A phenylalanine on a strand, flanked by helices rich in lysine and arginine, marked the site on the target, a GIY-YIG domain-containing protein from Lactobacillaceae. The binder was a 67-residue minibinder that faced this site with two helices.

Target sequence: MSDHYFFYVLLCADHTLYGGFTNDVAHRFHQHEIGKGAKYTRVKSRHPLKLIYSQAFDTKSAALKAEHAFKHQPRSQKIVFLAQHGVVVE

Starting binder sequence: MSEENRELAARLERIFERGYRLTSEIERKANRSDSPEERERLQRLLNRMADILFAFRRAMDEWIAEQ

The predicted pose of the binder on its target:
């Protein structure tokens, strides 16, 4: 049984990026899709959502750190980070 | 969402951010310690704090989704 915790990134239809964390990416992404995920992703014009990146960690604190670092940087740096992990956004 | 509820949501987010910063402080303290026993105790505290932050964010998001 895996004790993995995840940082993940959604691409919104308005071209914005949403970062989050969870212990179950598929379940959390579904919550976002049905409008039960977060205030940011409830906005109808931001749908459909696309799960474009996820990264597993052994601890909750590591997943929290990854999510925090992603959220607290300019969009240009978010784009660089994703490109370095094989995800092209634009 | 009402103005009052938008303000509450913002306050909850600020509390989460402060809690996250505390986990960073705990981690740094553990990393600087030369006592294995102290490092172990601080690691347990960090793990418990991370559990709390995960649950807090989930509860916060669920409440916001209901508004």
């Amino acid at each position: 049984m895996s004790d993995h915790y995840f940082f993940y990134v959604l691409l919104c239809a308005d071209h914005t990026l949403y970062g989050g964390f969870t212990n179950d990416v598929a379940h959390r992404f579904h919550q976002h899709e049905i409008g039960k995920g977060a205030k940011y992703t409830r906005v109808k014009s931001r749908h459909p959502l696309k799960l474009i990146y996820s990264q597993a960690f052994d601890t909750k604190s590591a997943a929290l750190k990854a999510e925090h670092a992603f959220k607290h940087q300019p969009r240009s740096q978010k784009i660089v980070f994703l490109a370095q992990h094989g995800v092209v956004v634009e | 969402m009402s103005e009052e509820n938008r303000e509450l949501a913002a306050r909850l987010e600020r509390i989460f951010e402060r809690g996250y910063r505390l986990t960073s402080e705990i981690e740094r303290k553990a990393n600087r310690s030369d006592s294995p026993e102290e490092r172990e105790r601080l690691q347990r505290l960090l793990n418990r704090m991370a559990d709390i932050l995960f649950a807090f964010r989930r509860a916060m998001d669920e409440w916001i989704a209901e508004q």

All structures and binding changes were computed, and none was measured at the bench. Each variant was made from, and compared with, the best design so far, called the reference.

In the starting model, binder helix 1 placed F16 against target F21, and Y20 against target L64, K65 and H68. Helix 2 ran from target K60 and S61 across F21 toward R28 and K36.

## Variant 1: E27A

The swap E27A, in binder helix 1, lowered predicted affinity. The glutamate had formed a salt bridge with target K65, and with alanine the binder could not be placed reliably. Losing a long polar side chain probably cost this helix an anchor. The starting design remained the reference.

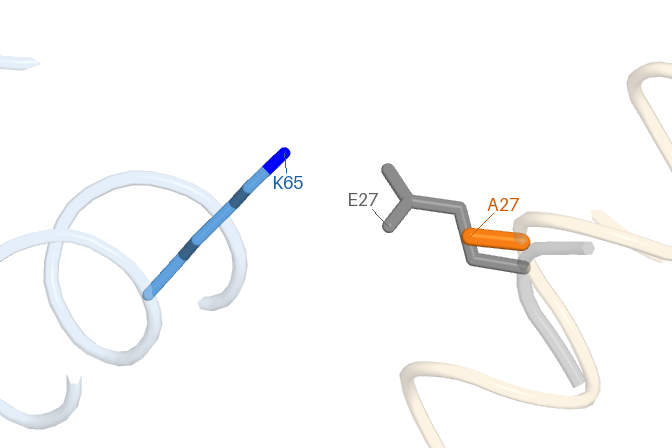
Binder swap E27A, with the old side chain in gray, the new one in orange and target K65 in blue. Throughout, dashed lines are the polar contacts of just the one model drawn; the discussion ignores those that don't recur across predictions.

## Variant 2: F54A

With F54A in helix 2, the binder was predicted to bind far worse. The phenylalanine had rested against target Y5, F21, T22, K60 and L64, and the variant had no trustworthy pose. A methyl group presumably could not fill the space between the target's strands and the neighboring helix. The swap was dropped.

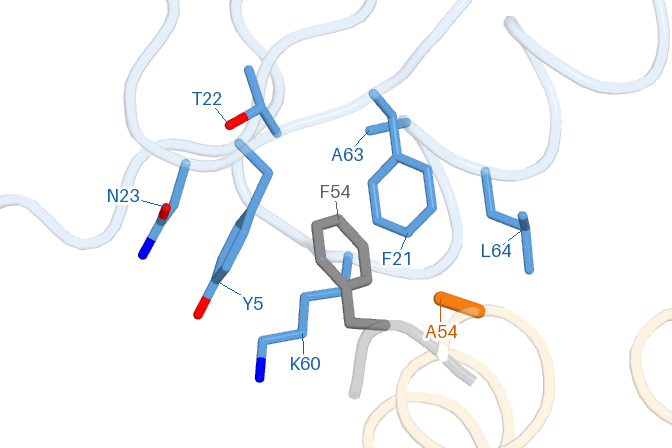
Binder swap F54A among target Y5, F21, T22, K60 and L64.

## Variant 3: L46F

Predicted affinity was much higher with L46F, in helix 2. Leucine had only grazed target S61, whereas phenylalanine lay against S61, L64, K65 and H68. The broad ring plausibly suited a helical surface made partly of leucine, histidine and the hydrocarbon stem of a lysine.

The binder also shifted. Its Y20 reached target K71, and its T23 met target L64 and hydrogen-bonded to H68. Binder E27 gave up its salt bridge with target K65, and binder R57 left target F21 and E67. The gain may therefore have reflected the new seating as well as the ring's own contacts. This variant became the reference.

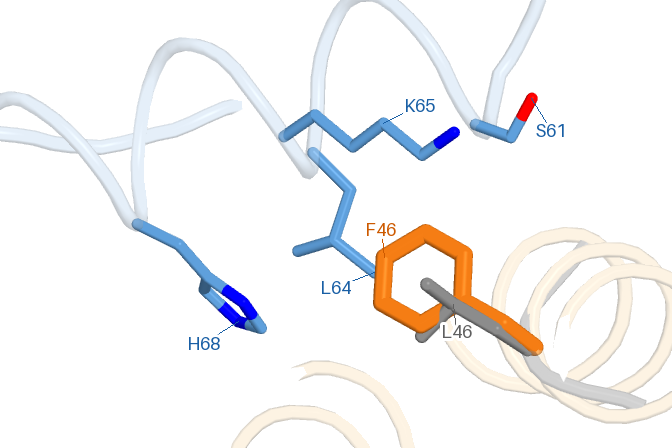
Binder swap L46F beside target S61, L64, K65 and H68, with the old binder laid onto the new pose.

## Variant 4: E27N

E27N, in helix 1, was predicted to be deleterious. In the shifted pose, the glutamate had hydrogen-bonded to target H68, while asparagine only brushed K65. Binder F46 also lost contact with target H68, and binder F54 with target N23. Asparagine was probably too short to stand in for glutamate, and E27 stayed.

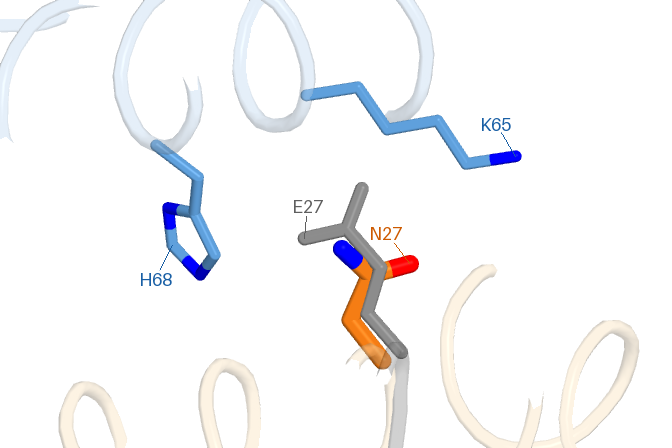
Binder swap E27N near target K65 and H68.

## Variant 5: F54D

Swapping in aspartate with F54D sharply lowered predicted affinity. The helix 2 ring had been nestled among target Y5, F21, T22, N23 and K60, and no dependable complex emerged without it. Even with a lysine nearby, a small charged group was likely a poor match for this partly aromatic pocket. The reference was unchanged.

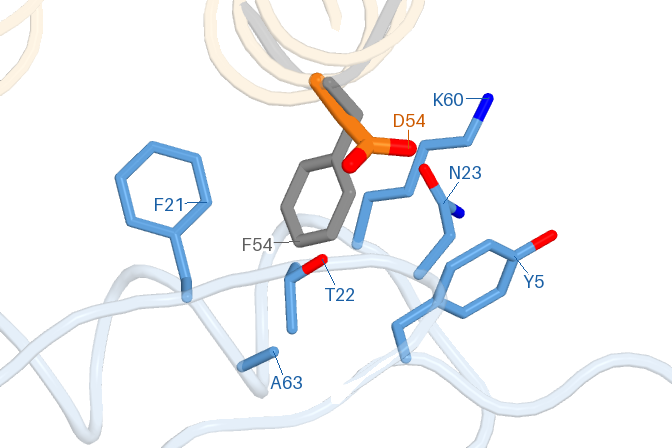
Binder swap F54D, laid onto the earlier design's pose, among target Y5, F21, T22, N23 and K60.

## Variant 6: S24G

The variant with S24G in helix 1 was predicted to bind better. Serine had made only glancing contact with target H68 and H72, whereas the glycine backbone hydrogen-bonded to H68. Glycine usually costs helix stability, but removing the side chain may have let the histidine approach the main chain. S24G was carried forward with L46F.

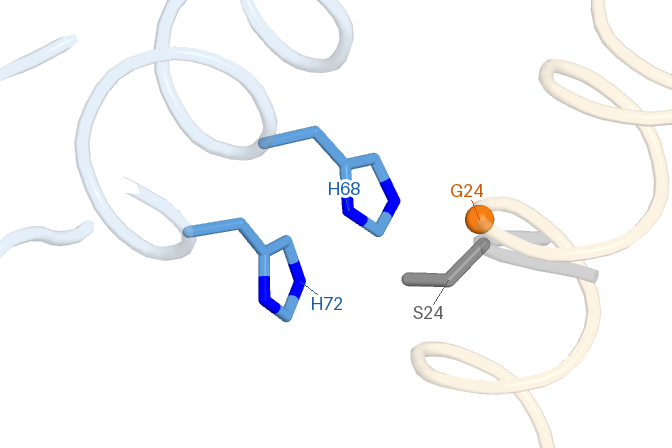
Binder swap S24G beside target H68 and H72.

## Variant 7: R57Q

R57Q, in helix 2, was predicted to be beneficial. The arginine had lain against target R28, putting like charges close together. Glutamine kept that packing and added a hydrogen bond to the backbone of target F21. Relief of repulsion and the new bond could both have contributed. The reference now carried L46F, S24G and R57Q.

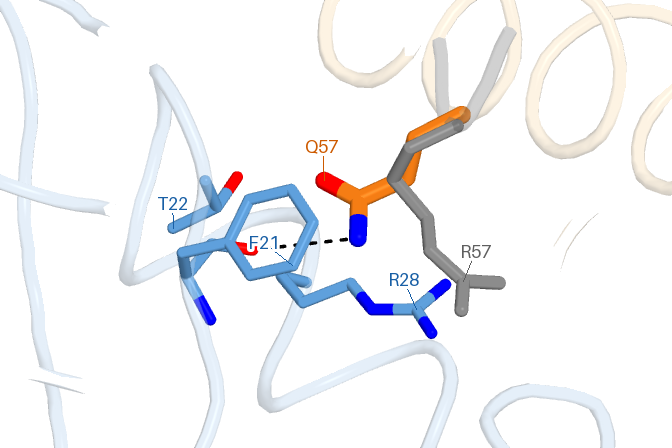
Binder swap R57Q with target F21, T22 and R28.

## Variant 8: E13D

Predicted affinity was about the same after E13D, in helix 1. Glutamate and aspartate each formed a salt bridge with target R42, whose long, flexible side chain could probably accommodate either acid. The swap was not adopted.

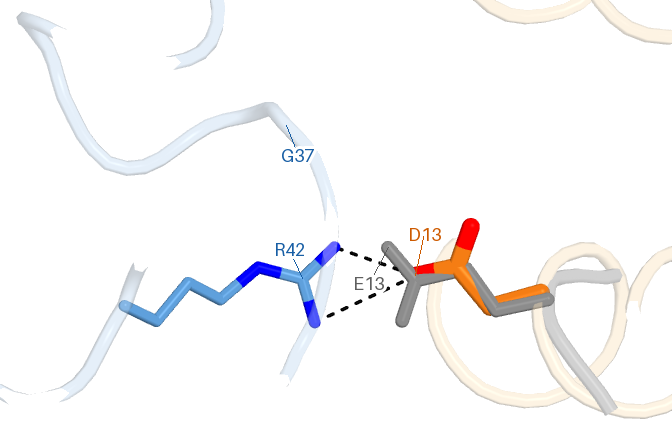
Binder swap E13D near target G37 and R42.

## Variant 9: F54Y

The binder carrying F54Y was predicted to bind much worse. Tyrosine touched target Y5, F21, T22, N23 and K60 just as phenylalanine had, and binder A50, a turn away on helix 2, gained contact with target S61. The contacts did not explain the loss. One possibility was that the pocket buried the added hydroxyl without offering it a partner. F54 was retained.

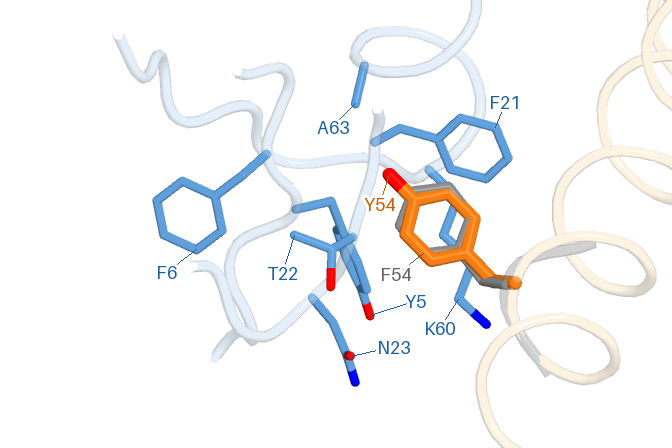
Binder swap F54Y among target Y5, F21, T22, N23 and K60.

## Variant 10: I64F

Near the end of helix 2, I64F was predicted to be neutral. Both residues leaned on target K36, and the variant added a backbone hydrogen bond to it. Extra bulk and bonding may have counted for little at the rim of the interface, where water competes. The reference kept isoleucine.

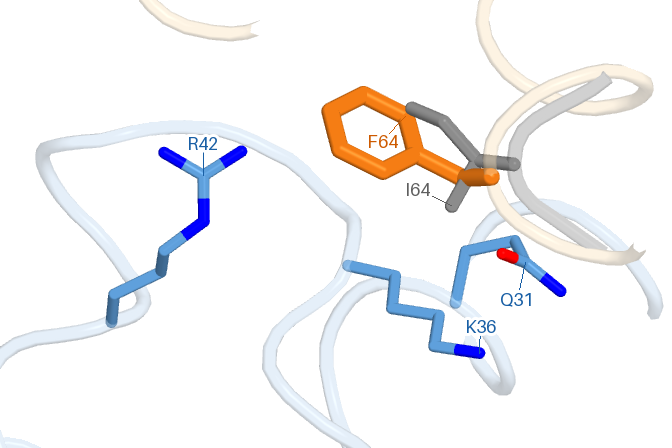
Binder swap I64F with target Q31, K36 and R42.

## Variant 11: A50Y

A50Y, in helix 2, gave a far lower predicted affinity. Alanine had sat against target K60, and with tyrosine the binder's position became uncertain. The large ring probably found no room where the binder and target helices came together. The swap was set aside.

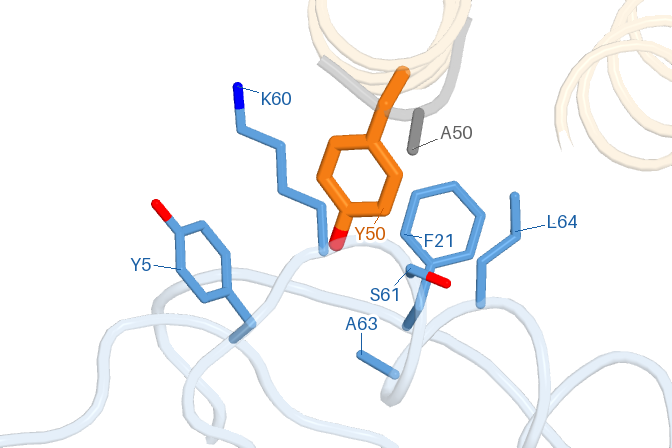
Binder swap A50Y among target Y5, F21, K60, S61, A63 and L64.

## Variant 12: A50D

At the same position, A50D was predicted to be strongly deleterious. Aspartate might in principle have paired with target K60, which alanine had touched, but the model settled on no reliable arrangement. Added size, or the cost of stripping water from a charge in a tight gap, could have been responsible. Alanine stayed.

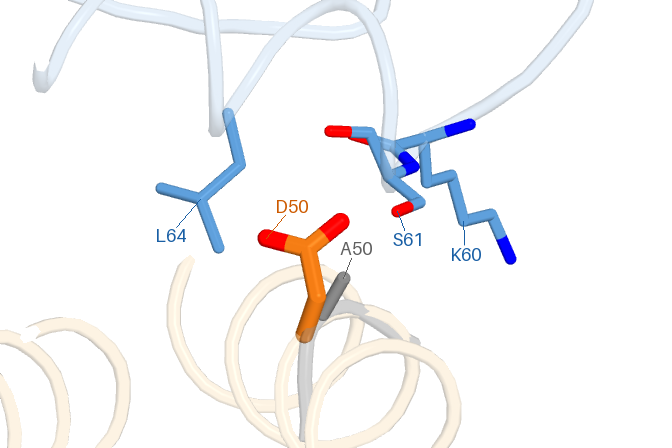
Binder swap A50D, laid onto the earlier design's pose, beside target K60, S61 and L64.

## Variant 13: F54A

Made on the current reference, F54A left predicted affinity far lower. The ring's packing with target Y5, F21, T22, N23 and K60 gave way to a poorly defined complex. The swaps accepted since variant 2 had apparently not eased the binder's dependence on this pocket, and the reference stood.

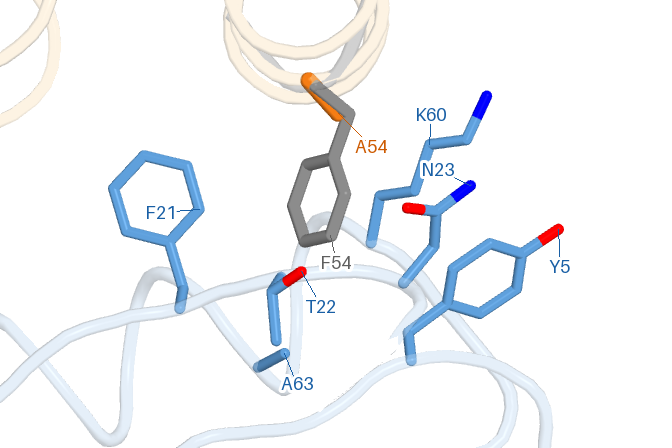
Binder swap F54A, laid onto the earlier design's pose, among target Y5, F21, T22, N23 and K60.

## Variant 14: A50I

With A50I in helix 2, the design was predicted to bind far worse. Isoleucine reached target S61 and L64 as well as K60, but the binder moved. Its E17 gained packing and a hydrogen bond with target H68, and its Y20 met target K65. In exchange, binder Y20 lost target F21 and its hydrogen bond to target E67, and binder E13 lost its salt bridge with target R42.

Together with the tyrosine and aspartate results, this suggested that position 50 had to stay small for the rest of the interface to seat. The swap was discarded.

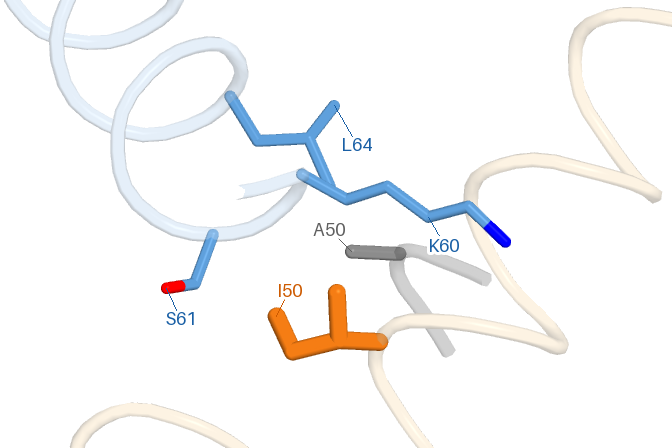
Binder swap A50I beside target K60, S61 and L64.

## Variant 15: G24T

Predicted affinity was much lower with G24T, in helix 1. In the current reference, glycine only skimmed target H68, whereas threonine pressed against it. Binder T23 lost its hydrogen bond to that histidine and its contact with target L64, and binder F46 lost the histidine too.

Binder E27 regained a salt bridge with target K65 and binder A50 touched target S61, but these evidently did not compensate. As with serine, a side chain here seemed to interfere with the fit around target H68. Glycine was kept.

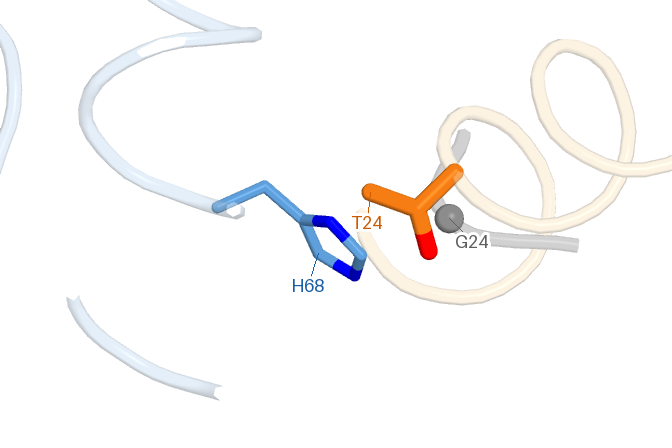
Binder swap G24T next to target H68.

## Variant 16: E27Q

The helix 1 swap E27Q left predicted affinity essentially unchanged. By this stage glutamate made only slight contact with target K65 and H68, as did glutamine, and binder Q43 gained a hydrogen bond to target K65. Set against alanine and asparagine, the result suggested that length mattered more than charge, although those swaps were made on earlier references in which E27 was more engaged. E27Q was not carried forward.

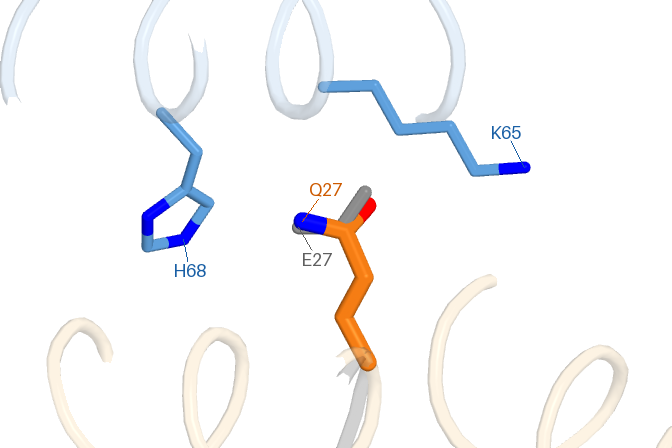
Binder swap E27Q near target K65 and H68.

## Variant 17: N47S

The variant with N47S in helix 2 was predicted to bind about as well as the reference. Asparagine had hydrogen-bonded to target S61, which serine scarcely reached, while binder A50 picked up contact with target L64. Either the bond was worth little or the new packing offset its loss. The reference kept N47.

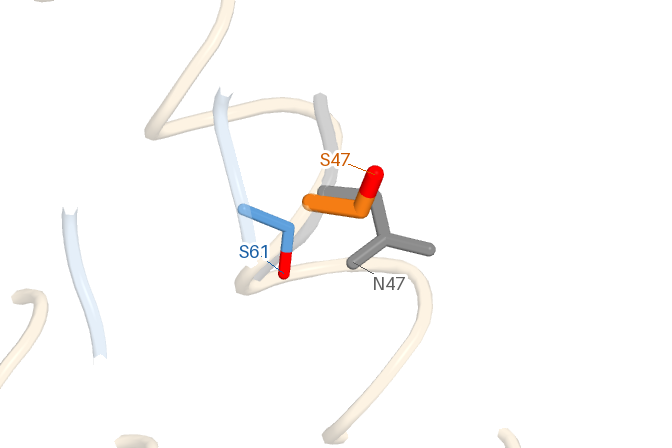
Binder swap N47S beside target S61.

## The resulting design

The best design overall was variant 7, carrying L46F, S24G and R57Q. It was predicted to bind far better than the starting design, and its interface was modelled with confidence.

Final binder sequence: MSEENRELAARLERIFERGYRLTGEIERKANRSDSPEERERLQRLFNRMADILFAFQRAMDEWIAEQ

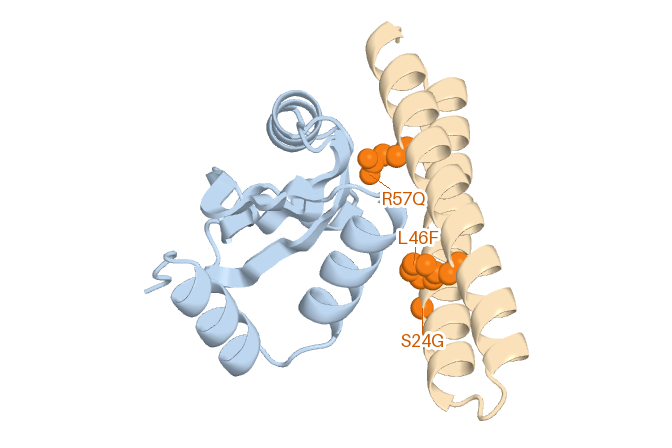
The whole final complex, with the target in pale blue, the binder in pale orange and the side chains that differ from the start as orange spheres.

## What the predictions favored

The predictions favored a binder anchored by phenylalanines on helix 2. F54 filled the pocket around target Y5, F21 and K60, and F46 covered the target helix from S61 to H68. Close approaches called for small residues: alanine at binder position 50, facing target K60, and glycine at 24, facing target H68. Neutral glutamine was preferred to arginine at 57, beside target R28, and a long polar side chain appeared to suit 27.

Binder Y20 and T23 added packing and hydrogen bonds around target L64 and H68, and binder D51 and D61 paired with target K60 and R28, respectively, though none was tested by a swap. Binder positions 13, 47 and 64 each tolerated the one alternative tried.

The changes to avoid, by these predictions, were shrinking F54 or giving it a charge or hydroxyl, placing positive charge next to target R28, and enlarging binder positions 24 or 50, even when the larger side chain touched more of the target.